Biochemist: The target is an N-acetyltransferase from Micrococcales.

Target sequence: MDSGRATSLSEYTTERLLLRRFTADDAPFVLAVHQHPDLVRFVPSCAQRTLGEAQEWIASVIETQTPGRGWWCVVTADGVPIGAVVLKPIPPSAGHDQQDIEIGWRQHPSFTGHGYITEAAAAILTEAFGSGLTRVVAVTDPENVRSQRVCQRLGMTHLGSTHRYYDQQLELFVATAD

Starting binder sequence: MNLDGFPEEDQGLFLFFYMLFKNFRKEKPELSDEEALKEFFEKKGEYMEDDFAEKFKEKVKELLS

Predicted structure:
Amino acid sequence: MDSGRATSLSEYTTERLLLRRFTADDAPFVLAVHQHPDLVRFVPSCAQRTLGEAQEWIASVIETQTPGRGWWCVVTADGVPIGAVVLKPIPPSAGHDQQDIEIGWRQHPSFTGHGYITEAAAAILTEAFGSGLTRVVAVTDPENVRSQRVCQRLGMTHLGSTHRYYDQQLELFVATAD
Amino acid sequence: MNLDGFPEEDQGLFLFFYMLFKNFRKEKPELSDEEALKEFFEKKGEYMEDDFAEKFKEKVKELLS
Repeated sequence: MDSGRATSLSEYTTERLLLRRFTADDAPFVLAVHQHPDLVRFVPSCAQRTLGEAQEWIASVIETQTPGRGWWCVVTADGVPIGAVVLKPIPPSAGHDQQDIEIGWRQHPSFTGHGYITEAAAAILTEAFGSGLTRVVAVTDPENVRSQRVCQRLGMTHLGSTHRYYDQQLELFVATAD
Repeated sequence: MNLDGFPEEDQGLFLFFYMLFKNFRKEKPELSDEEALKEFFEKKGEYMEDDFAEKFKEKVKELLS
């Protein structure tokens, strides 16, 4: 497993960014993002308090990633991690069984205002559709205006509120291949 | 590393930038710690809010002393 992941896993570049896989050295960045009040407010189950929790998250991400799926660390040209993007199966709510793929992101507020997450997520969507995926969803807290704006900038269609995912009532956005 | 007195909600961010500084520092053995910190800020300071940046500088100087 370990010897194959670096050679078979997708990495991408954009105008300003490298989208690479997480490594253990990213743990301080992962902790910084996942202890920030903005994340904890909307995704309290993902909160982290210690470097050890960040290390465990990275290990799990590495273990479960596949070509074209999982988490990418979003890095500037001068080597600074600024966020993350994920493309993965989205858990259906109880009583539902749809098999959708979701896109999501994390960004520390210190790095907002540059369009980095939109640029990174757009690249991931383009690669996903180019590889044959036809539909990607995003779900957001109704009060998470920043994430909803990212969905809008990505050209995703807002389909309103749903309870189909995560056993939660969330705003649903969809991108489709032509 | 002792982060007593540093705001809890910023400790992850501190550790992140401190790791970046330590890696930068390894590549510049000819500089003093003060010179290295100044040069580091010239290159990476744009990623830090002013209030955080001042706390970061103070804590780094404490840890290096």

Structural biologist: The structures and the direction of each binding change are computed, with no measurement to confirm them.

Biochemist: Met19, in the binder's first helix, rests against the target's Pro28. Is Met19Asp predicted to strengthen binding?

Structural biologist: No, predicted binding stays about the same. Asp19 finds no steady partner, while the binder's Glu8 gains a backbone hydrogen bond to the target's Gln35. The methionine contact may be worth little, or the changes may cancel. The starting design remains the current lead.

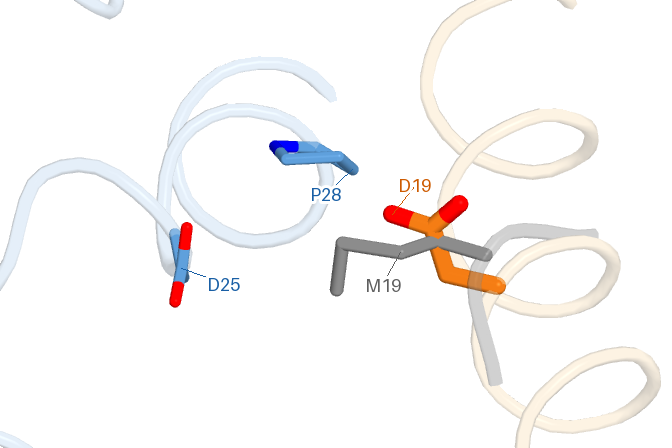
Met19Asp near the target's Asp25 and Pro28, with the old side chain in gray, the new one in orange and target residues in blue. Throughout, dashed lines are the polar contacts of just the one model drawn; the text goes by what most predictions agree on, which may be fewer bonds.

Biochemist: Glu8, in the same helix, only grazes the target's Gln35. Would you class predicted binding with Glu8Leu as increased, decreased or unchanged?

Structural biologist: Increased, so this becomes the current lead. Leu8 makes a backbone hydrogen bond to Gln35 and leans on the target's Arg49. That bond needs no particular side chain and has already appeared without a benefit, so the cause of the gain is uncertain.

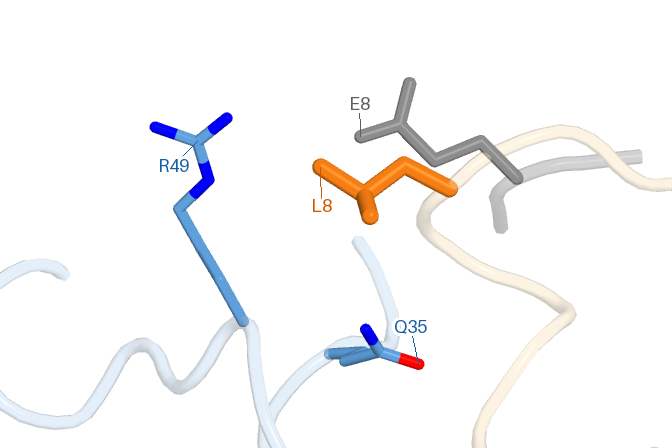
Glu8Leu with the target's Gln35 and Arg49.

Biochemist: Next door, Glu9 lies against the target's Pro37. Does Glu9Arg tend to improve or spoil binding in the model?

Structural biologist: It tends to spoil it, and we keep Glu9. Arginine still reaches Pro37, so the contacts don't explain the loss. Perhaps the negative charge matters, since acidic residues often stabilize the beginning of a helix.

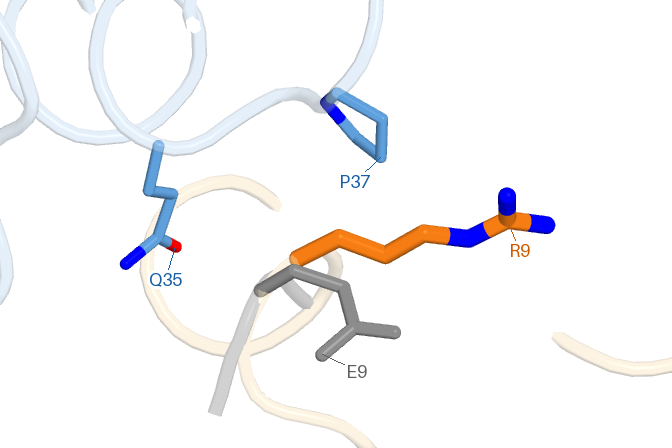
Glu9Arg with the target's Gln35 and Pro37.

Biochemist: Lys44, in the binder's second helix, has only glancing contact with the target's Asp78 and Val80 in the current lead. Is Lys44Leu expected to be a stronger binder or a weaker one?

Structural biologist: A stronger one by prediction, and the edit is carried forward. Leu44 settles against Val80. The binder's Phe17 also gains contact with the target's Phe111, and its Tyr47 meets the target's His114 and hydrogen-bonds to Tyr116. A nonpolar side chain probably suits the valine better than a flexible, charged one, helping its neighbors seat themselves.

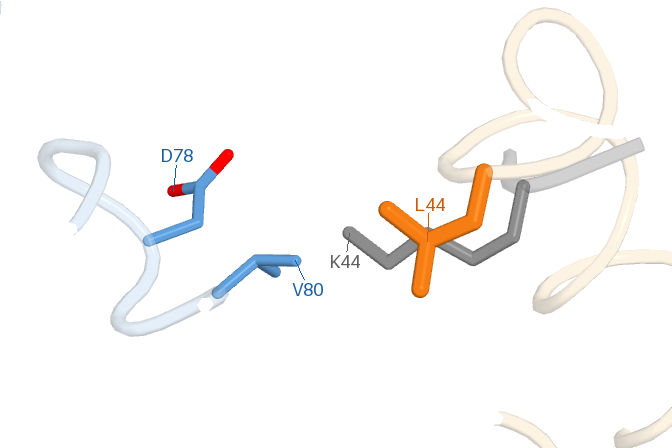
Lys44Leu with the target's Asp78 and Val80.

Biochemist: Gly12, in the first helix, hydrogen-bonds through its backbone to the target's Gln35. Does Gly12Pro strengthen the modelled binding?

Structural biologist: No, modelled binding gets far weaker, and the mutant cannot be placed on the target with any confidence. Proline lacks an amide hydrogen and adds a rigid ring, so it probably distorts the helix or crowds a spot where glycine allows a close approach. Gly12 stays.

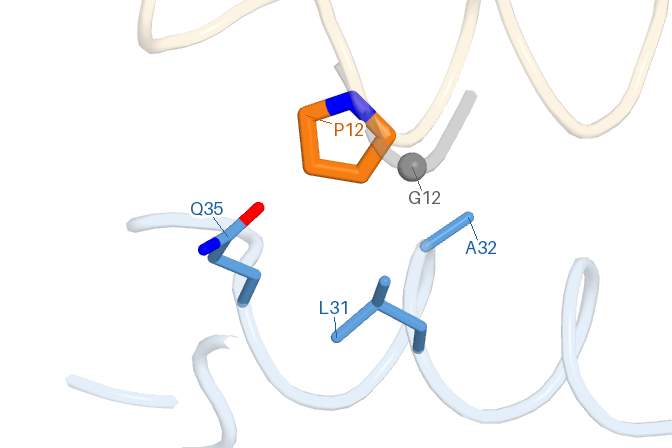
Gly12Pro with the target's Leu31, Ala32 and Gln35.

Biochemist: Further along that helix, Phe17 touches the target's Phe111. Classify the predicted effect of Phe17Leu: is binding increased, decreased or unchanged?

Structural biologist: Greatly decreased, so we keep Phe17. Leu17 has no lasting target contact, and the interface rearranges. From binder to target, Leu13 loses Ala32, Leu44 loses Val80, and Tyr47 gives up a backbone hydrogen bond to Ser110 while picking up Thr76. The binder's Lys43 forms a salt bridge with the target's Asp78, but its Glu46 also approaches that like charge. The aromatic ring seems to supply a reach and a flat surface that help hold both helices in position.

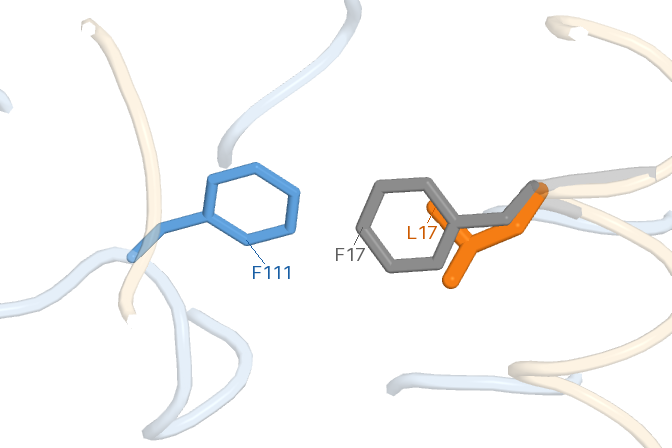
Phe17Leu with the target's Phe111.

Biochemist: Leu13, also in the first helix, sits against the target's Ala32 and His108. Could you tell me whether Leu13Lys tends to improve or spoil predicted binding?

Structural biologist: It spoils it badly, and the current lead stands. Lys13 keeps His108 but loses Ala32. Leucine probably fills a sheltered space between them, where a charged group would pay heavily for shedding water.

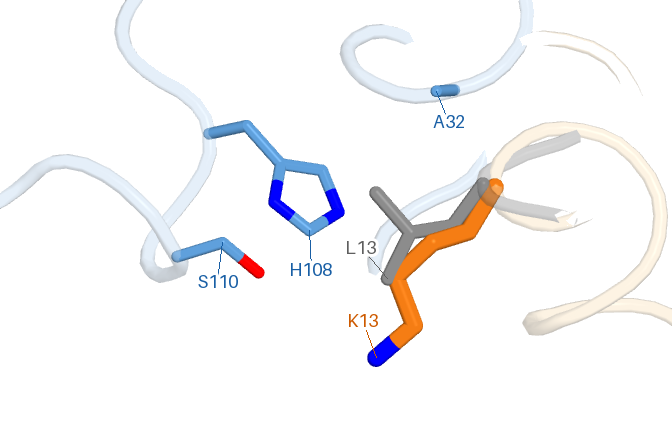
Leu13Lys with the target's Ala32, His108 and Ser110.

Biochemist: Back to Met19, which still rests on the target's Pro28. Which better describes Met19Gln in the predictions, stronger than the current lead or weaker?

Structural biologist: Stronger, and it becomes the current lead. Gln19 preserves the Pro28 contact and adds a hydrogen bond to the backbone of the target's Asp25. Glutamine appears to combine enough length to lie along the proline with a neutral tip that can donate a hydrogen bond. The shorter, charged aspartate offers neither.

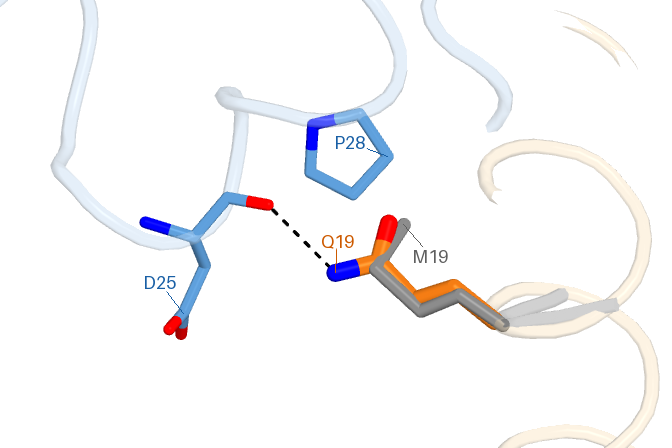
Met19Gln with the target's Asp25 and Pro28.

Biochemist: The binder's Leu8 now contributes just its backbone hydrogen bond to the target's Gln35. Is Leu8Ser expected to strengthen binding?

Structural biologist: No, expected binding stays about the same, and we retain Leu8. Serine makes the same backbone bond, which suggests that a large nonpolar side chain is unnecessary here.

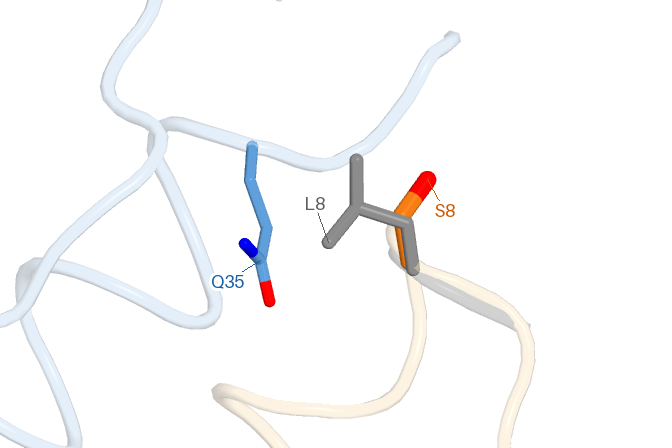
Leu8Ser with the target's Gln35.

Biochemist: Lys43, in the second helix, lies alongside the target's Asp78. With Lys43Tyr, is computed binding increased, decreased or unchanged?

Structural biologist: Essentially unchanged, so Lys43 stays. Tyrosine lies against Asp78 too. This looks like a tolerant surface contact that depends little on a positive charge.

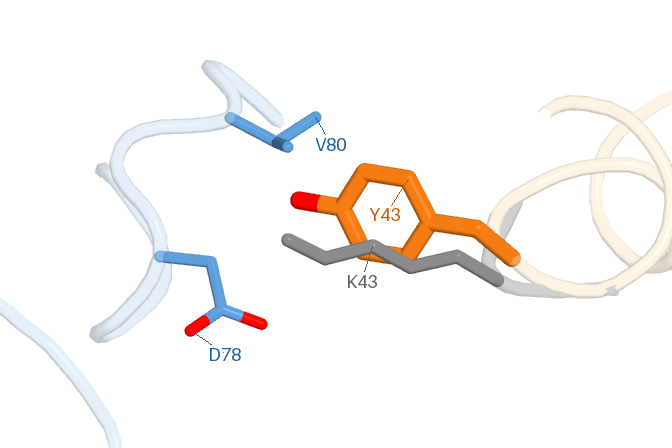
Lys43Tyr with the target's Asp78 and Val80.

Biochemist: Asp10, early in the first helix, only brushes the target's Gln35. Does Asp10Ala tend to help or harm predicted binding?

Structural biologist: It tends to harm it, and the edit is dropped. Alanine brushes Gln35 just as lightly, so the contacts offer no explanation. The aspartate may help stabilize the binder's own helix, though that is conjecture.

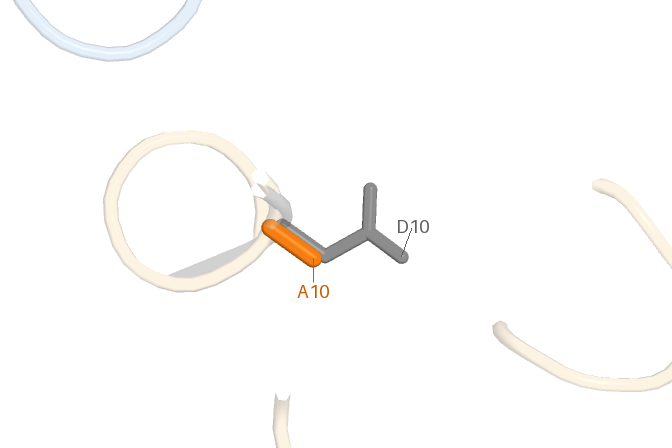
Asp10Ala, with no target residue close enough to be drawn.

Biochemist: Glu46, in the second helix, has marginal contact with the target's His114. Is Glu46Trp modelled as a stronger binder or a weaker one?

Structural biologist: A weaker one, so we keep Glu46. Trp46 does settle on His114, but the binder's Tyr47 loses both that histidine and its backbone hydrogen bond to the target's Ser110. The bulky ring probably displaces a neighbor whose contacts are more useful.

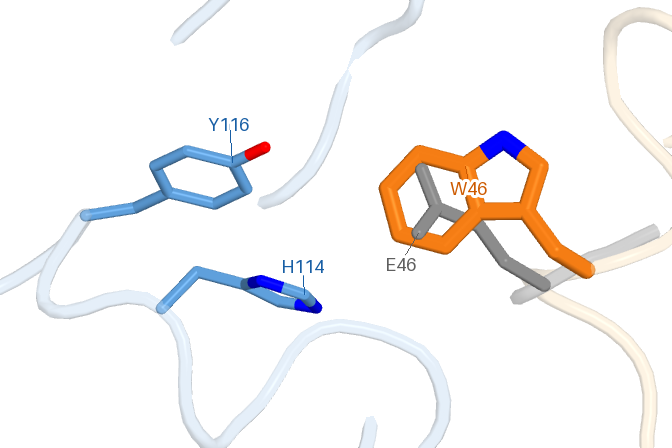
Glu46Trp with the target's His114 and Tyr116.

Biochemist: Tyr47 itself touches the target's Phe111 and His114, hydrogen-bonds to Tyr116, and makes that backbone bond to Ser110. Does Tyr47Lys strengthen predicted binding?

Structural biologist: No, predicted binding gets weaker, and Tyr47 stays. Lysine keeps the Ser110 bond and the Phe111 contact and hydrogen-bonds to His114, but it loses Tyr116. The first helix shifts as well. From binder to target, Glu9 leaves Pro37 and Leu13 leaves Ala32 and His108, while Phe16 gains His108 and Leu20 gains Val80. A rigid ring with a hydroxyl probably anchors this aromatic patch better than a flexible chain does.

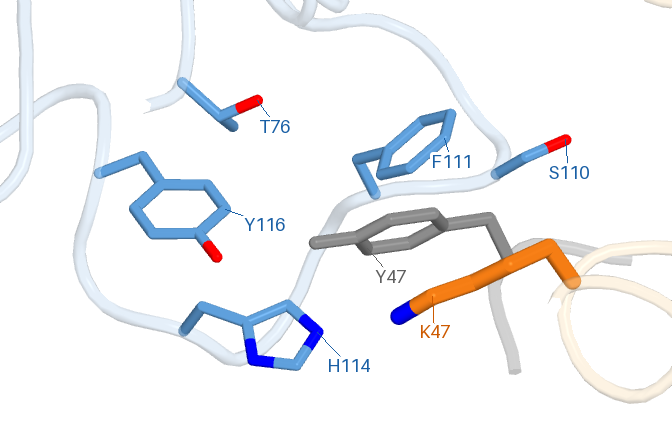
Tyr47Lys with the target's Thr76, Ser110, Phe111, His114 and Tyr116.

Biochemist: Leu8Glu restores the starting residue where the binder's backbone bonds to the target's Gln35. How would you classify predicted binding: increased, decreased or unchanged?

Structural biologist: About unchanged, so the current lead stands. Glu8 keeps the backbone bond and adds a salt bridge to the target's Arg49, perhaps too exposed to water to be worth much. Leucine's earlier advantage over glutamate is no longer evident with the other edits in place, and the contacts don't say why.

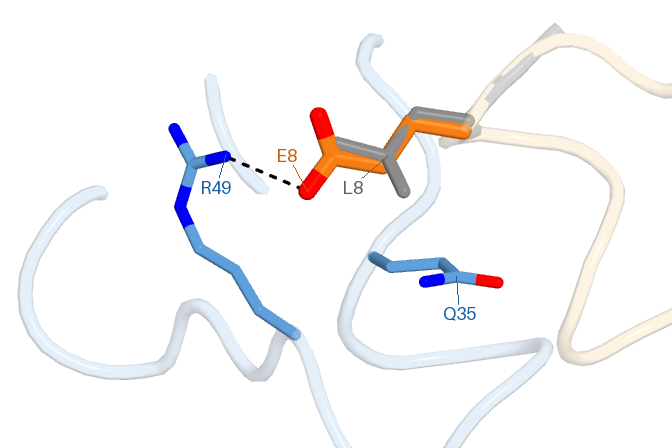
Leu8Glu with the target's Gln35 and Arg49.

Biochemist: Leu8Ile puts an isomer at that same position, whose backbone bonds to the target's Gln35. Does it tend to improve or spoil modelled binding?

Structural biologist: It seems to do neither, and Leu8 remains. Ile8 only skims Gln35 and lacks the hydrogen bond. With serine, glutamate and isoleucine all matching leucine, neither the side chain nor that bond appears decisive.

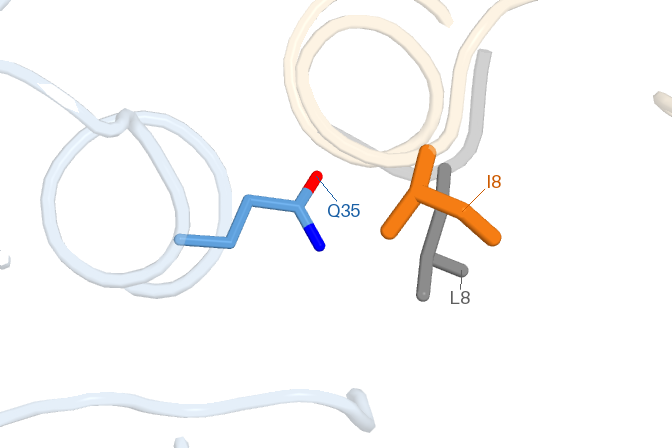
Leu8Ile with the target's Gln35.

Biochemist: In the second helix, Leu44 nestles against the target's Val80. Is Leu44Ile predicted to be stronger or weaker than the current lead?

Structural biologist: Neither; it is predicted to bind about equally, and we keep Leu44. Isoleucine makes only light contact with Val80. Nonpolar character may therefore matter more here than an exact fit against the valine.

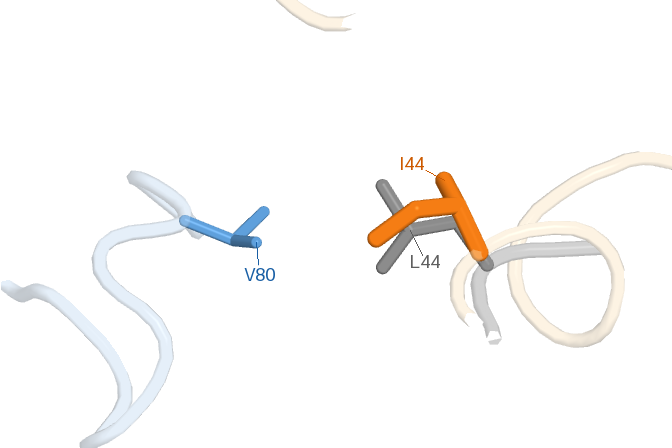
Leu44Ile with the target's Val80.

Biochemist: The binder's Glu9 still lies against the target's Pro37. Is Glu9Gly expected to strengthen binding?

Structural biologist: No, expected binding gets weaker, so the edit is set aside. Gly9 loses Pro37 and merely grazes the target's Gln35, and the binder's Phe17 parts from the target's Phe111. Glycine may loosen the helix. Since arginine also does worse despite keeping Pro37, the acidic group they both lack may be what counts.

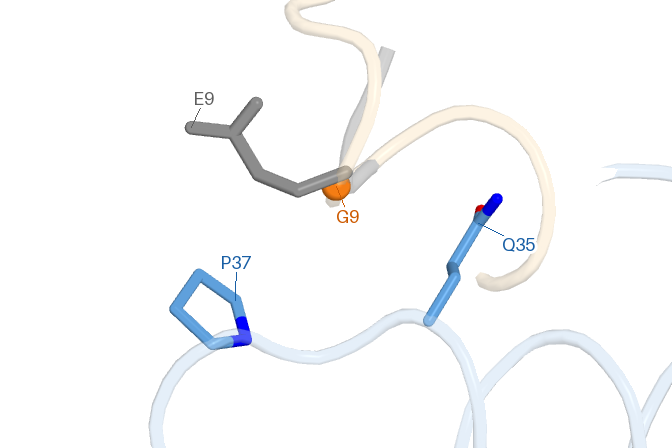
Glu9Gly with the target's Gln35 and Pro37.

Biochemist: Which design comes out best overall?

Structural biologist: The one carrying Glu8Leu, Lys44Leu and Met19Gln. It is predicted to bind far better than the starting design, with a confidently modelled interface.

Final binder sequence: MNLDGFPLEDQGLFLFFYQLFKNFRKEKPELSDEEALKEFFEKLGEYMEDDFAEKFKEKVKELLS

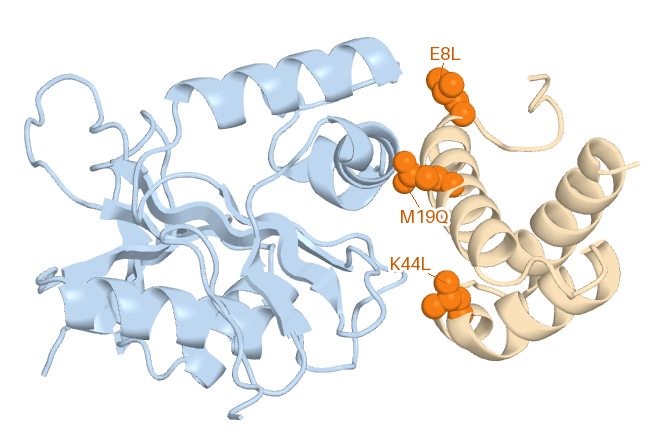
The whole final complex, with the target in pale blue, the binder in pale orange and the side chains that differ from the start as orange spheres.

Biochemist: What does this target want from a binder?

Structural biologist: The predictions favor a nonpolar and aromatic center on the binder's first helix, with Leu13 against the target's Ala32 and His108, and Phe17 against Phe111. The binder's Phe16 spans the target's Pro28, Phe29, Pro81 and Phe111, and its Leu15 meets Leu51, though neither is tested by an edit. Beside that center, they favor Gly12 close to the target's Gln35, and Gln19, whose long, neutral side chain reaches the target's Pro28 and Asp25 backbone.

On the second helix, they favor leucine or isoleucine at position 44, facing the target's Val80, and Tyr47 among the target's Ser110, Phe111, His114 and Tyr116. Binder positions 8 and 43 tolerate the alternatives tried, whereas the acidic Glu9 and Asp10 are best kept despite their modest contacts.

The predictions weigh most heavily against proline at binder position 12, lysine at 13 and trading the ring at 17 for leucine. They also disfavor lysine at 47 and tryptophan at 46, where a new contact comes at the expense of those Tyr47 already makes.